Target, the bacterial cell filamentation protein Fic: MNNSEILIYLAADGKIKIDVRLEDETVWLTQDHMAGLFGKSKKTISEHIRNIFSEREQDEQVVVRNFRTTTRHGAMPDKTQSREVQFYNLDMIISVGYRVKSHQGTQFRIWATQRLKEYIALTRTK

Starting nanobody, numbered sequentially along its chain: QVQLVESGGGSAQPGGSLRLSCAVSGSNFEILSMGWFRQAPGKQRELVARIYVASGTTNYADSVKGRFTISRDNGWNTVYLQSNSLKPEDSAVYYCNVFAYDTTGYDNYTYWGQGTQVTVSS

The predicted pose of the binder on its target:
């Protein structure tokens, strides 16, 4: 059980929450999660990711992992199904955020910075 | 959809050479990188070599630098690993690896071959 729900930022009409996977001291999001986070289409997010890899800003061996998720089966609503889904870590999420010129990208960077500050505070108490 | 077919594995003597090939086929994808990984029994899979499509640059594990060369055909339909000066510690299952962009689903995927055995006698 590695999924978490994290409050990212307060939008004008409420709070935005994203299911994230916390693993290896980073967060993991799908392209669909990033599309919602940044207020852009999946196509726009995927083109940024492709360009990030083509420019070698990020290494896919580091920033991409496949995790199995369980989703409800639409045709059989009392069933669930598992599928392998690609997730992108915080480094990729930040790289995408710097390419999308949106308020949502700025709010995610602020949120991510605060989480890093909290982690640093925890390690200093040891 | 990307399909990978590996060939060229087998047995070699120490100091010998093998040339591994991986044929890449399918439609509606753009290859971002190609590479080779290997796994010996009881060990973790490790990167051997990788080549990036856009830049043409290569990356090698320290254990194979100067002995192994990754290359590809002009169309990026085949990636090769020329494995020279083979040592017993090079014995492993070698996996072709492709990272590709799906142009219809707008997502990136990692693809693995079925693996080909390389055995270097001790």
């Amino acid at each position: 059980m590695n999924n978490s729900e994290i409050l990212i930022y307060l939008a004008a009409d409420g709070k935005i929450k994203i299911d994230v996977r916390l693993e290896d001291e980073t967060v993991w999001l799908t392209q669909d999660h990033m599309a919602g986070l940044f207020g852009k289409s999946k196509k726009t997010i995927s083109e940024h990711i492709r360009n990030i890899f083509s420019e070698r800003e990020q290494d896919e061996q580091v920033v991409v992992r496949n995790f199995r998720t369980t989703t409800r089966h639409g045709a059989m609503p009392d069933k669930t199904q598992s599928r392998e889904v690609q997730f992108y870590n915080l480094d990729m999420i930040i790289s995408v955020g710097y390419r999308v010129k949106s308020h949502q990208g700025t709010q995610f960077r602020i949120w991510a910075t605060q989480r890093l500050k909290e982690y640093i505070a925890l390690t200093r108490t040891k | 959809q990307v399909q990978l077919v590996e060939s060229g594995g087998g047995s070699a003597q120490p100091g010998g050479s093998l040339r591994l090939s991986c044929a890449v086929s399918g439609s509606n994808f753009e290859i971002l990188s190609m590479g080779w990984f290997r796994q010996a029994p009881g060990k973790q899979r490790e990167l051997v070599a990788r080549i990036y499509v856009a830049s043409g640059t290569t990356n090698y594990a320290d254990s194979v630098k100067g002995r192994f060369t990754i290359s590809r055909d002009n169309g990026w339909n085949t990636v090769y690993l020329q494995s020279n000066s083979l040592k017993p510690e090079d014995s492993a299952v070698y996996y072709c690896n492709v990272f590709a962009y799906d142009t219809t689903g707008y997502d990136n995927y990692t693809y693995w071959g079925q693996g080909t055995q390389v055995t270097v006698s001790s």

Every structure and binding outcome here is predicted by computer, and none is measured.

## Variant 1: N108E

Problem: The starting nanobody has no reliable pose, so its contacts are unknown. What happens when Asn108 in CDR3 becomes acidic glutamate?

Solution: The variant underperforms in silico. Its placement is also uncertain, leaving no contacts to explain why.

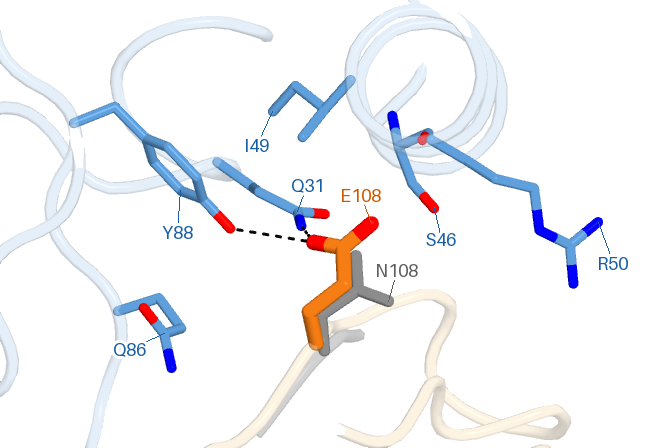
N108E near target Gln31, Ser46 and Arg50, with the old side chain gray, the new one orange and target residues blue. Dashes in these pictures mark polar contacts in a single prediction; the text counts only contacts that most of the models share.

## Variant 2: F99L

Problem: Does it matter if Phe99 in CDR3 trades its ring for leucine's branched chain?

Solution: The change is predicted to be harmless. The pose stays unresolved, and Phe99 remains.

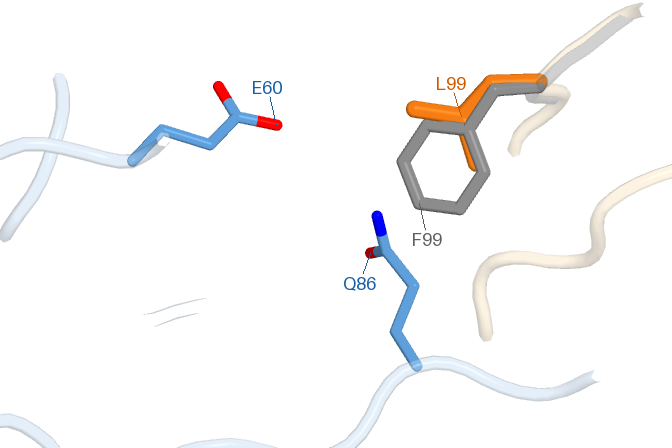
F99L with target Glu60 and Gln86.

## Variant 3: Y101Q

Problem: How does flexible, polar glutamine compare with Tyr101 in CDR3?

Solution: It is predicted to be harmful, though without a dependable pose the cause is unknown.

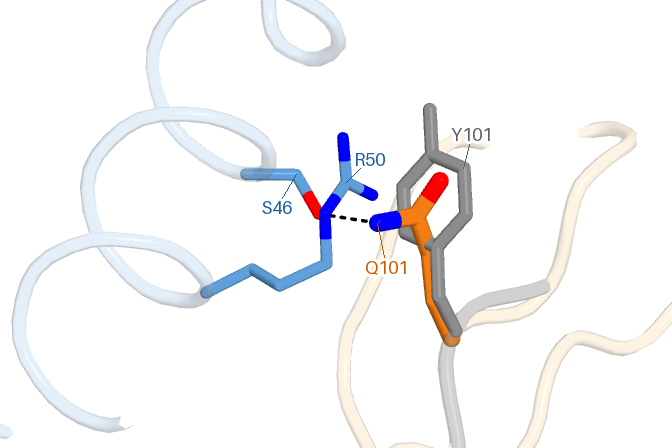
Y101Q with target Ser46 and Arg50.

## Variant 4: Y106T

Problem: What follows when Tyr106 in CDR3 shrinks to threonine?

Solution: This variant underperforms in silico, again with no trustworthy contacts to interpret.

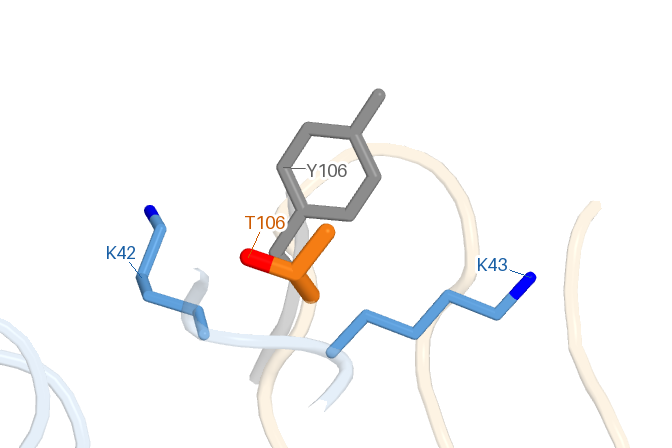
Y106T with target Lys42 and Lys43.

## Variant 5: L32F, S33K

Problem: What if CDR1 gains a ring at Leu32 and a positive charge at Ser33?

Solution: The pair is predicted to be harmful. The pose remains uncertain, and neither change can be singled out.

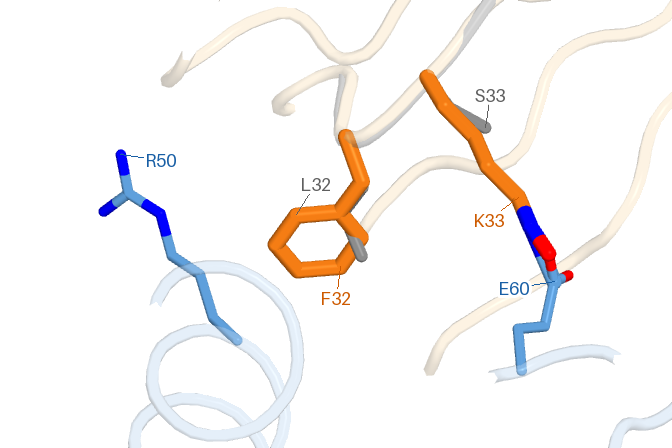
L32F and S33K with target Arg50 and Glu60.

## Variant 6: T110S

Problem: What does removing a methyl group from Thr110 in CDR3 do?

Solution: The variant outperforms in silico and becomes the parent sequence. A credible pose emerges, yet Ser110 makes no consistent contact with the target. The effect may be indirect, perhaps through the loop's shape.

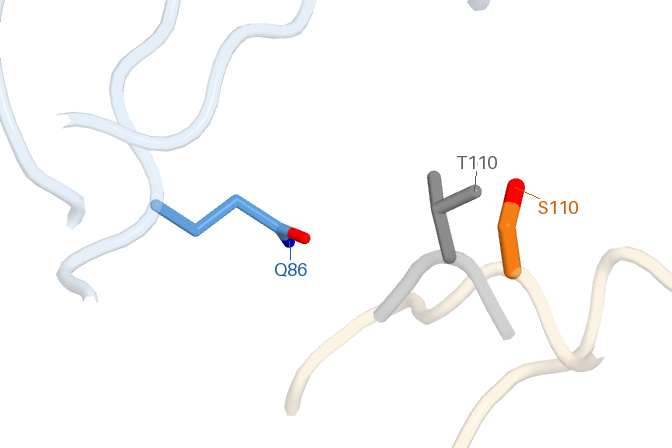
T110S with target Gln86.

## Variant 7: Y101N, Y106F

Problem: Binder Tyr101 hydrogen-bonds to target Ser46 and rests against Ser46 and Arg50. Binder Tyr106 lies against target Lys43, with backbone hydrogen bonds to Gln31 and Ser46. How do asparagine and phenylalanine fare in their places?

Solution: They underperform by a wide margin in silico, and the pose becomes unreliable. Phenylalanine could preserve both ring and backbone contacts, so losing Tyr101 is the likelier cause, though the pair cannot establish that.

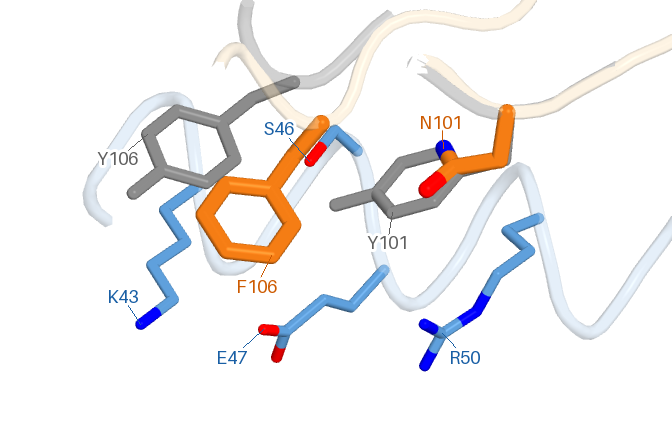
Y101N and Y106F with target Lys43, Ser46 and Arg50.

## Variant 8: N108F

Problem: Asn108 touches target Phe53 and makes a backbone hydrogen bond to Gln86. What does an aromatic ring do here?

Solution: It is predicted to be helpful, and the parent sequence now carries Phe108. The backbone bond survives, while the ring nestles against target Gln31, Ser46, Ile49, Arg50 and Phe53. Covering this partly hydrophobic helix face probably outweighs the contacts lost between binder Leu32 and target Arg50 and between binder Asp107 and target Gln31.

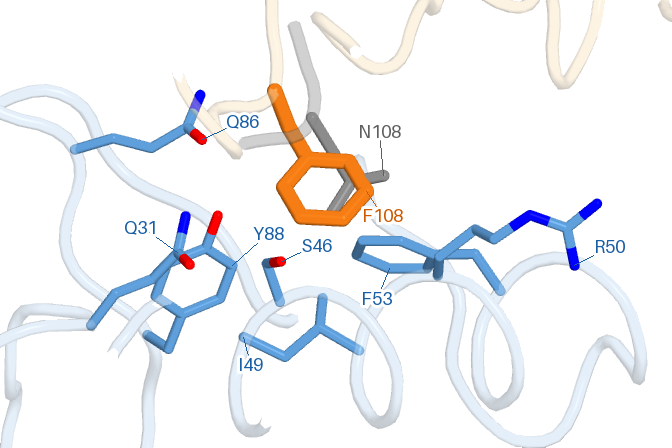
N108F with target Gln31, Ser46, Ile49, Arg50 and Phe53.

## Variant 9: V53S

Problem: Binder Val53 in CDR2 has no lasting contact with the target. What if it becomes polar serine?

Solution: The change is harmless in silico but is not kept. Serine also stays clear of the target, which likely explains the tolerance.

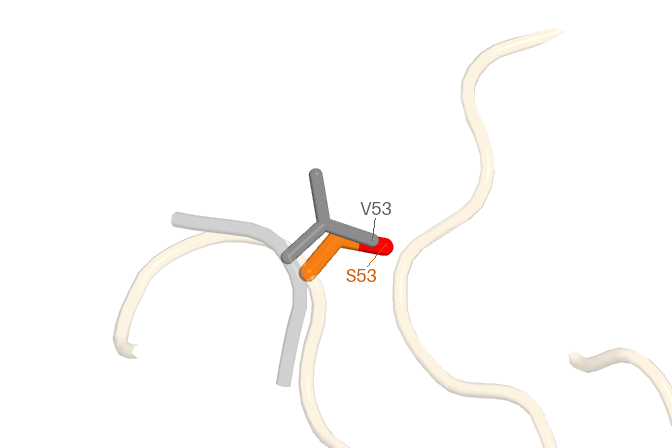
V53S, with no target residue near enough to draw.

## Variant 10: Y52S

Problem: Tyr52 in CDR2 leans on Arg56 in a target loop. How does the much smaller serine compare?

Solution: The predicted outcome is about the same, and Tyr52 stays. Serine only grazes Arg56, suggesting that the ring's contact contributes little.

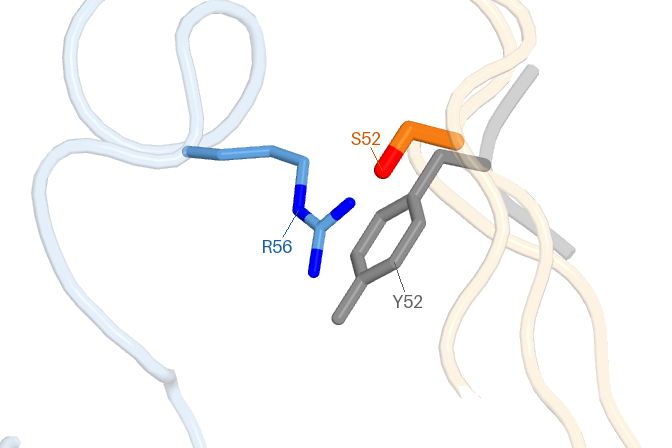
Y52S with target Arg56.

## Variant 11: A54K

Problem: Binder Ala54 in CDR2 brushes target Ser54. What comes of a long, positive lysine?

Solution: It is predicted to be harmless and is not carried forward. Lysine also just skims Ser54, probably pointing its charge into solvent.

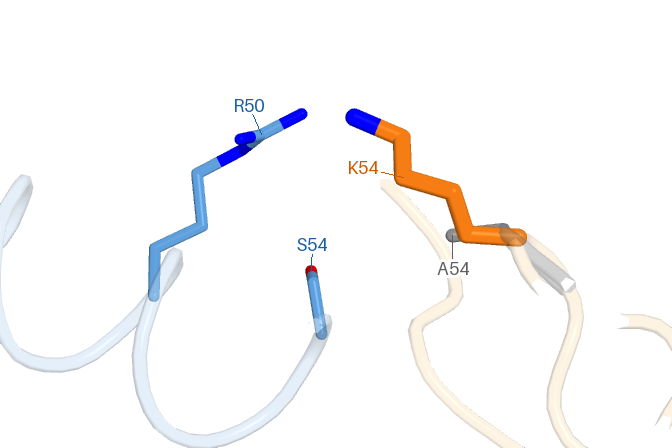
A54K with target Arg50 and Ser54.

## Variant 12: Y106W, D107I

Problem: Tyr106 rests on target Lys43 with a backbone hydrogen bond to Gln31, and binder Asp107 forms a salt bridge with target Lys42. What if they become tryptophan and isoleucine?

Solution: The variant underperforms in silico. Trp106 keeps tyrosine's contacts, but Ile107 only faintly meets target Gln31, Lys42 and Gln86. Removing an acid from this polar, positive patch is a plausible cause, though the changes are not separated.

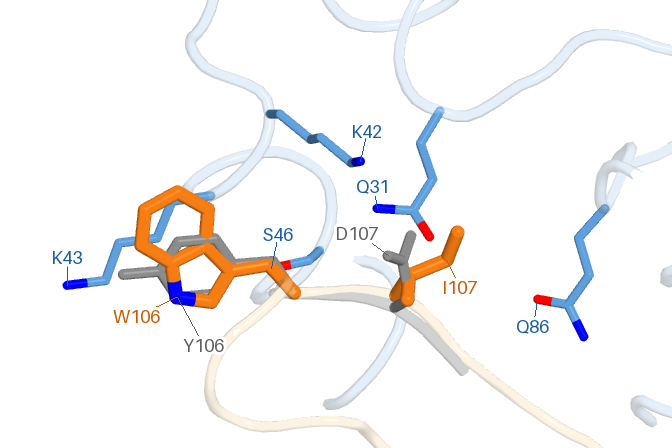
Y106W and D107I with target Gln31, Lys42, Lys43 and Gln86.

## Variant 13: Y101F, F108N

Problem: Tyr101 hydrogen-bonds to target Ser46 and touches Arg50, while Phe108 covers the patch around target Ile49 and Phe53. What happens when the first loses its hydroxyl and the second reverts to asparagine?

Solution: The pair is predicted to be very harmful, and no reliable pose remains. Giving up the ring that helped in variant 8 probably matters, and the missing hydroxyl may add to the loss.

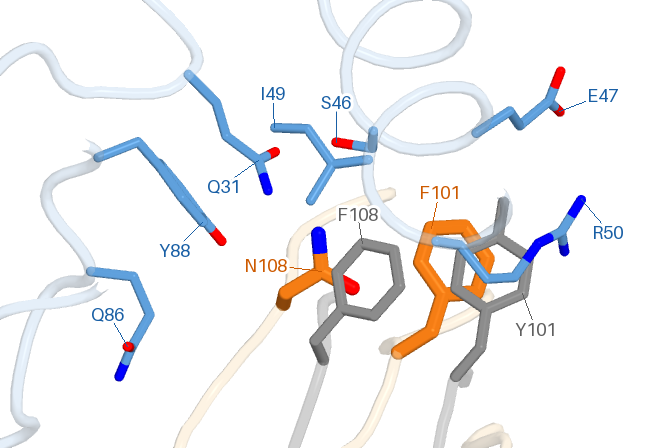
Y101F and F108N with target Ser46, Ile49 and Arg50.

## Variant 14: S55R

Problem: Binder Ser55 in CDR2 lightly touches target Arg56. How does an arginine of the binder's own fare there?

Solution: It is harmless in silico, and the parent sequence stands. Arg55 makes no stable target contact, so the like charges presumably stay apart.

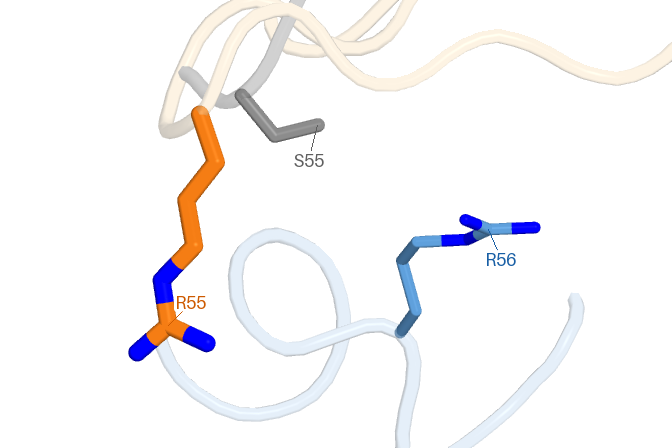
S55R with target Arg56.

## Variant 15: S55T, F108N

Problem: Ser55 sits at the fringe by target Arg56, and Phe108 against target Ile49 and Phe53. What do threonine and asparagine do in these positions?

Solution: The variant underperforms heavily in silico. Thr55 settles against Arg56. Asn108 hydrogen-bonds to target Gln31 and keeps the backbone bond to Gln86, but the ring's packing is gone. Together with variant 8, this suggests that a polar bond cannot replace hydrophobic coverage here.

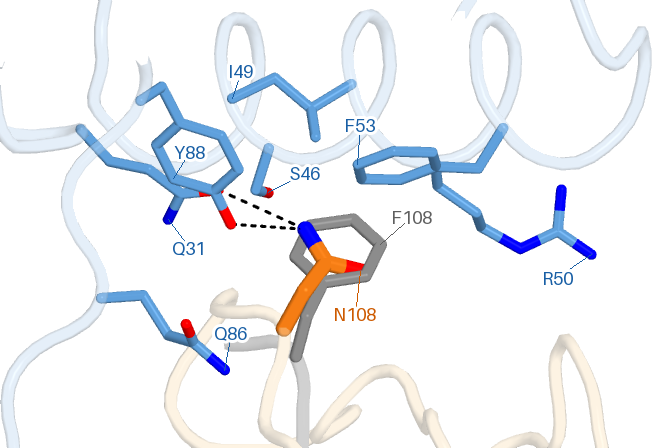
F108N with target Gln31, Ile49, Phe53 and Gln86.

## Variant 16: R50P, Y106D

Problem: Binder Arg50 in CDR2 forms salt bridges with target Asp59 and Glu60. Tyr106 lies along target Lys43, with its backbone bonded to Gln31. What results from proline and aspartate, respectively?

Solution: The pair outperforms in silico, and both changes enter the parent sequence. Pro50 has no regular target contact. Asp106 forms a salt bridge with Lys43 and backbone hydrogen bonds to target Gln31 and Ser46.

Other contacts shift too. Binder Ser33 now hydrogen-bonds to target Glu60, and Asp107 gives up target Lys42 to touch Gln86 and hydrogen-bond to Tyr88. Tyr101 loses its hydrogen bond to Ser46 and its contact with target Arg50. Charge pairing at Lys43 may drive the gain, but neither change is tested alone.

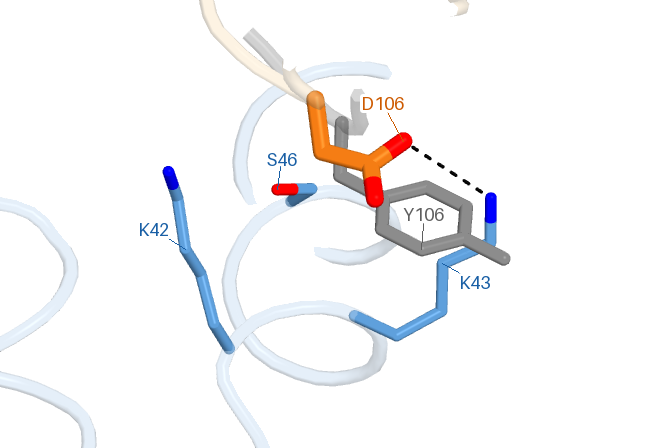
Y106D with target Lys42, Lys43 and Ser46.

## Variant 17: Y101F

Problem: Tyr101 now simply rests against target Ser46. What does removing its hydroxyl do?

Solution: The change is predicted to be harmful and is dropped. Phe101 touches both Ser46 and Arg50 of the target, so the contacts do not explain the decline.

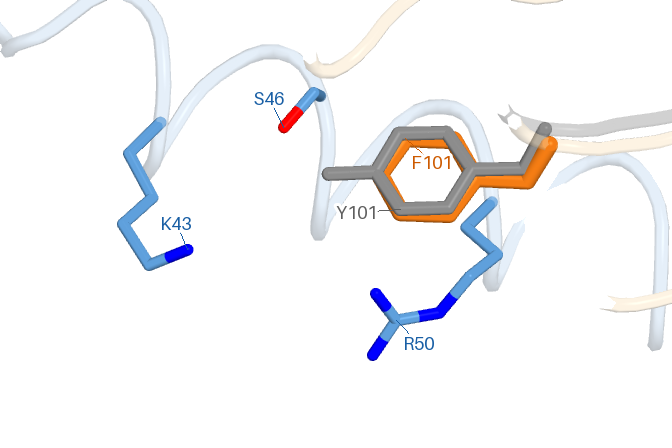
Y101F with target Lys43, Ser46 and Arg50.

## What this target wants

The best design carries R50P, Y106D, N108F and T110S: QVQLVESGGGSAQPGGSLRLSCAVSGSNFEILSMGWFRQAPGKQRELVAPIYVASGTTNYADSVKGRFTISRDNGWNTVYLQSNSLKPEDSAVYYCNVFAYDTTGDDFYSYWGQGTQVTVSS

It far outperforms the start in silico, although its interface is modelled with only moderate confidence.

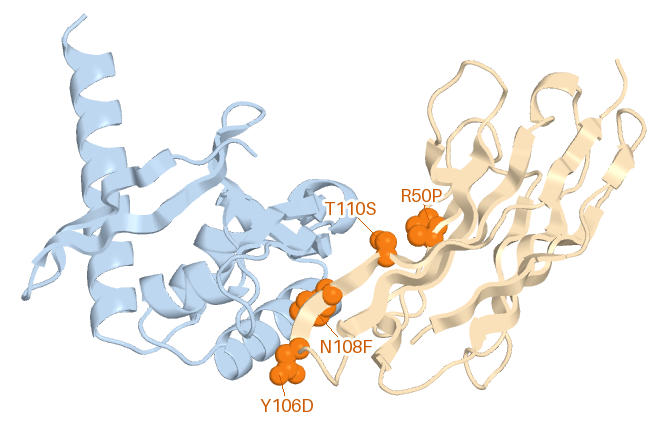
The final complex, with the target pale blue, the binder pale orange and the changed side chains as orange spheres.

The predictions favor an interface carried by CDR3. The clearest preference is phenylalanine at binder position 108, against target Ser46, Ile49, Arg50 and Phe53. They also favor tyrosine at 101 beside target Ser46, and serine at 110 for reasons the contacts leave open. Aspartates at 106 and 107 suit the polar patch of target Gln31, Lys43, Gln86 and Tyr88, though the evidence comes from paired changes, and Asp106 arrives together with Pro50.

Around this core, binder Leu32 and Phe99 touch target Phe53, Glu30 pairs with target Arg50, and Ser33 bonds to target Glu60. Binder positions 52 to 55 tolerate the single changes tried, without gain. The predictions argue against a polar side chain at 108, against replacing Tyr101 and, more tentatively, against a hydrophobic residue in place of Asp107.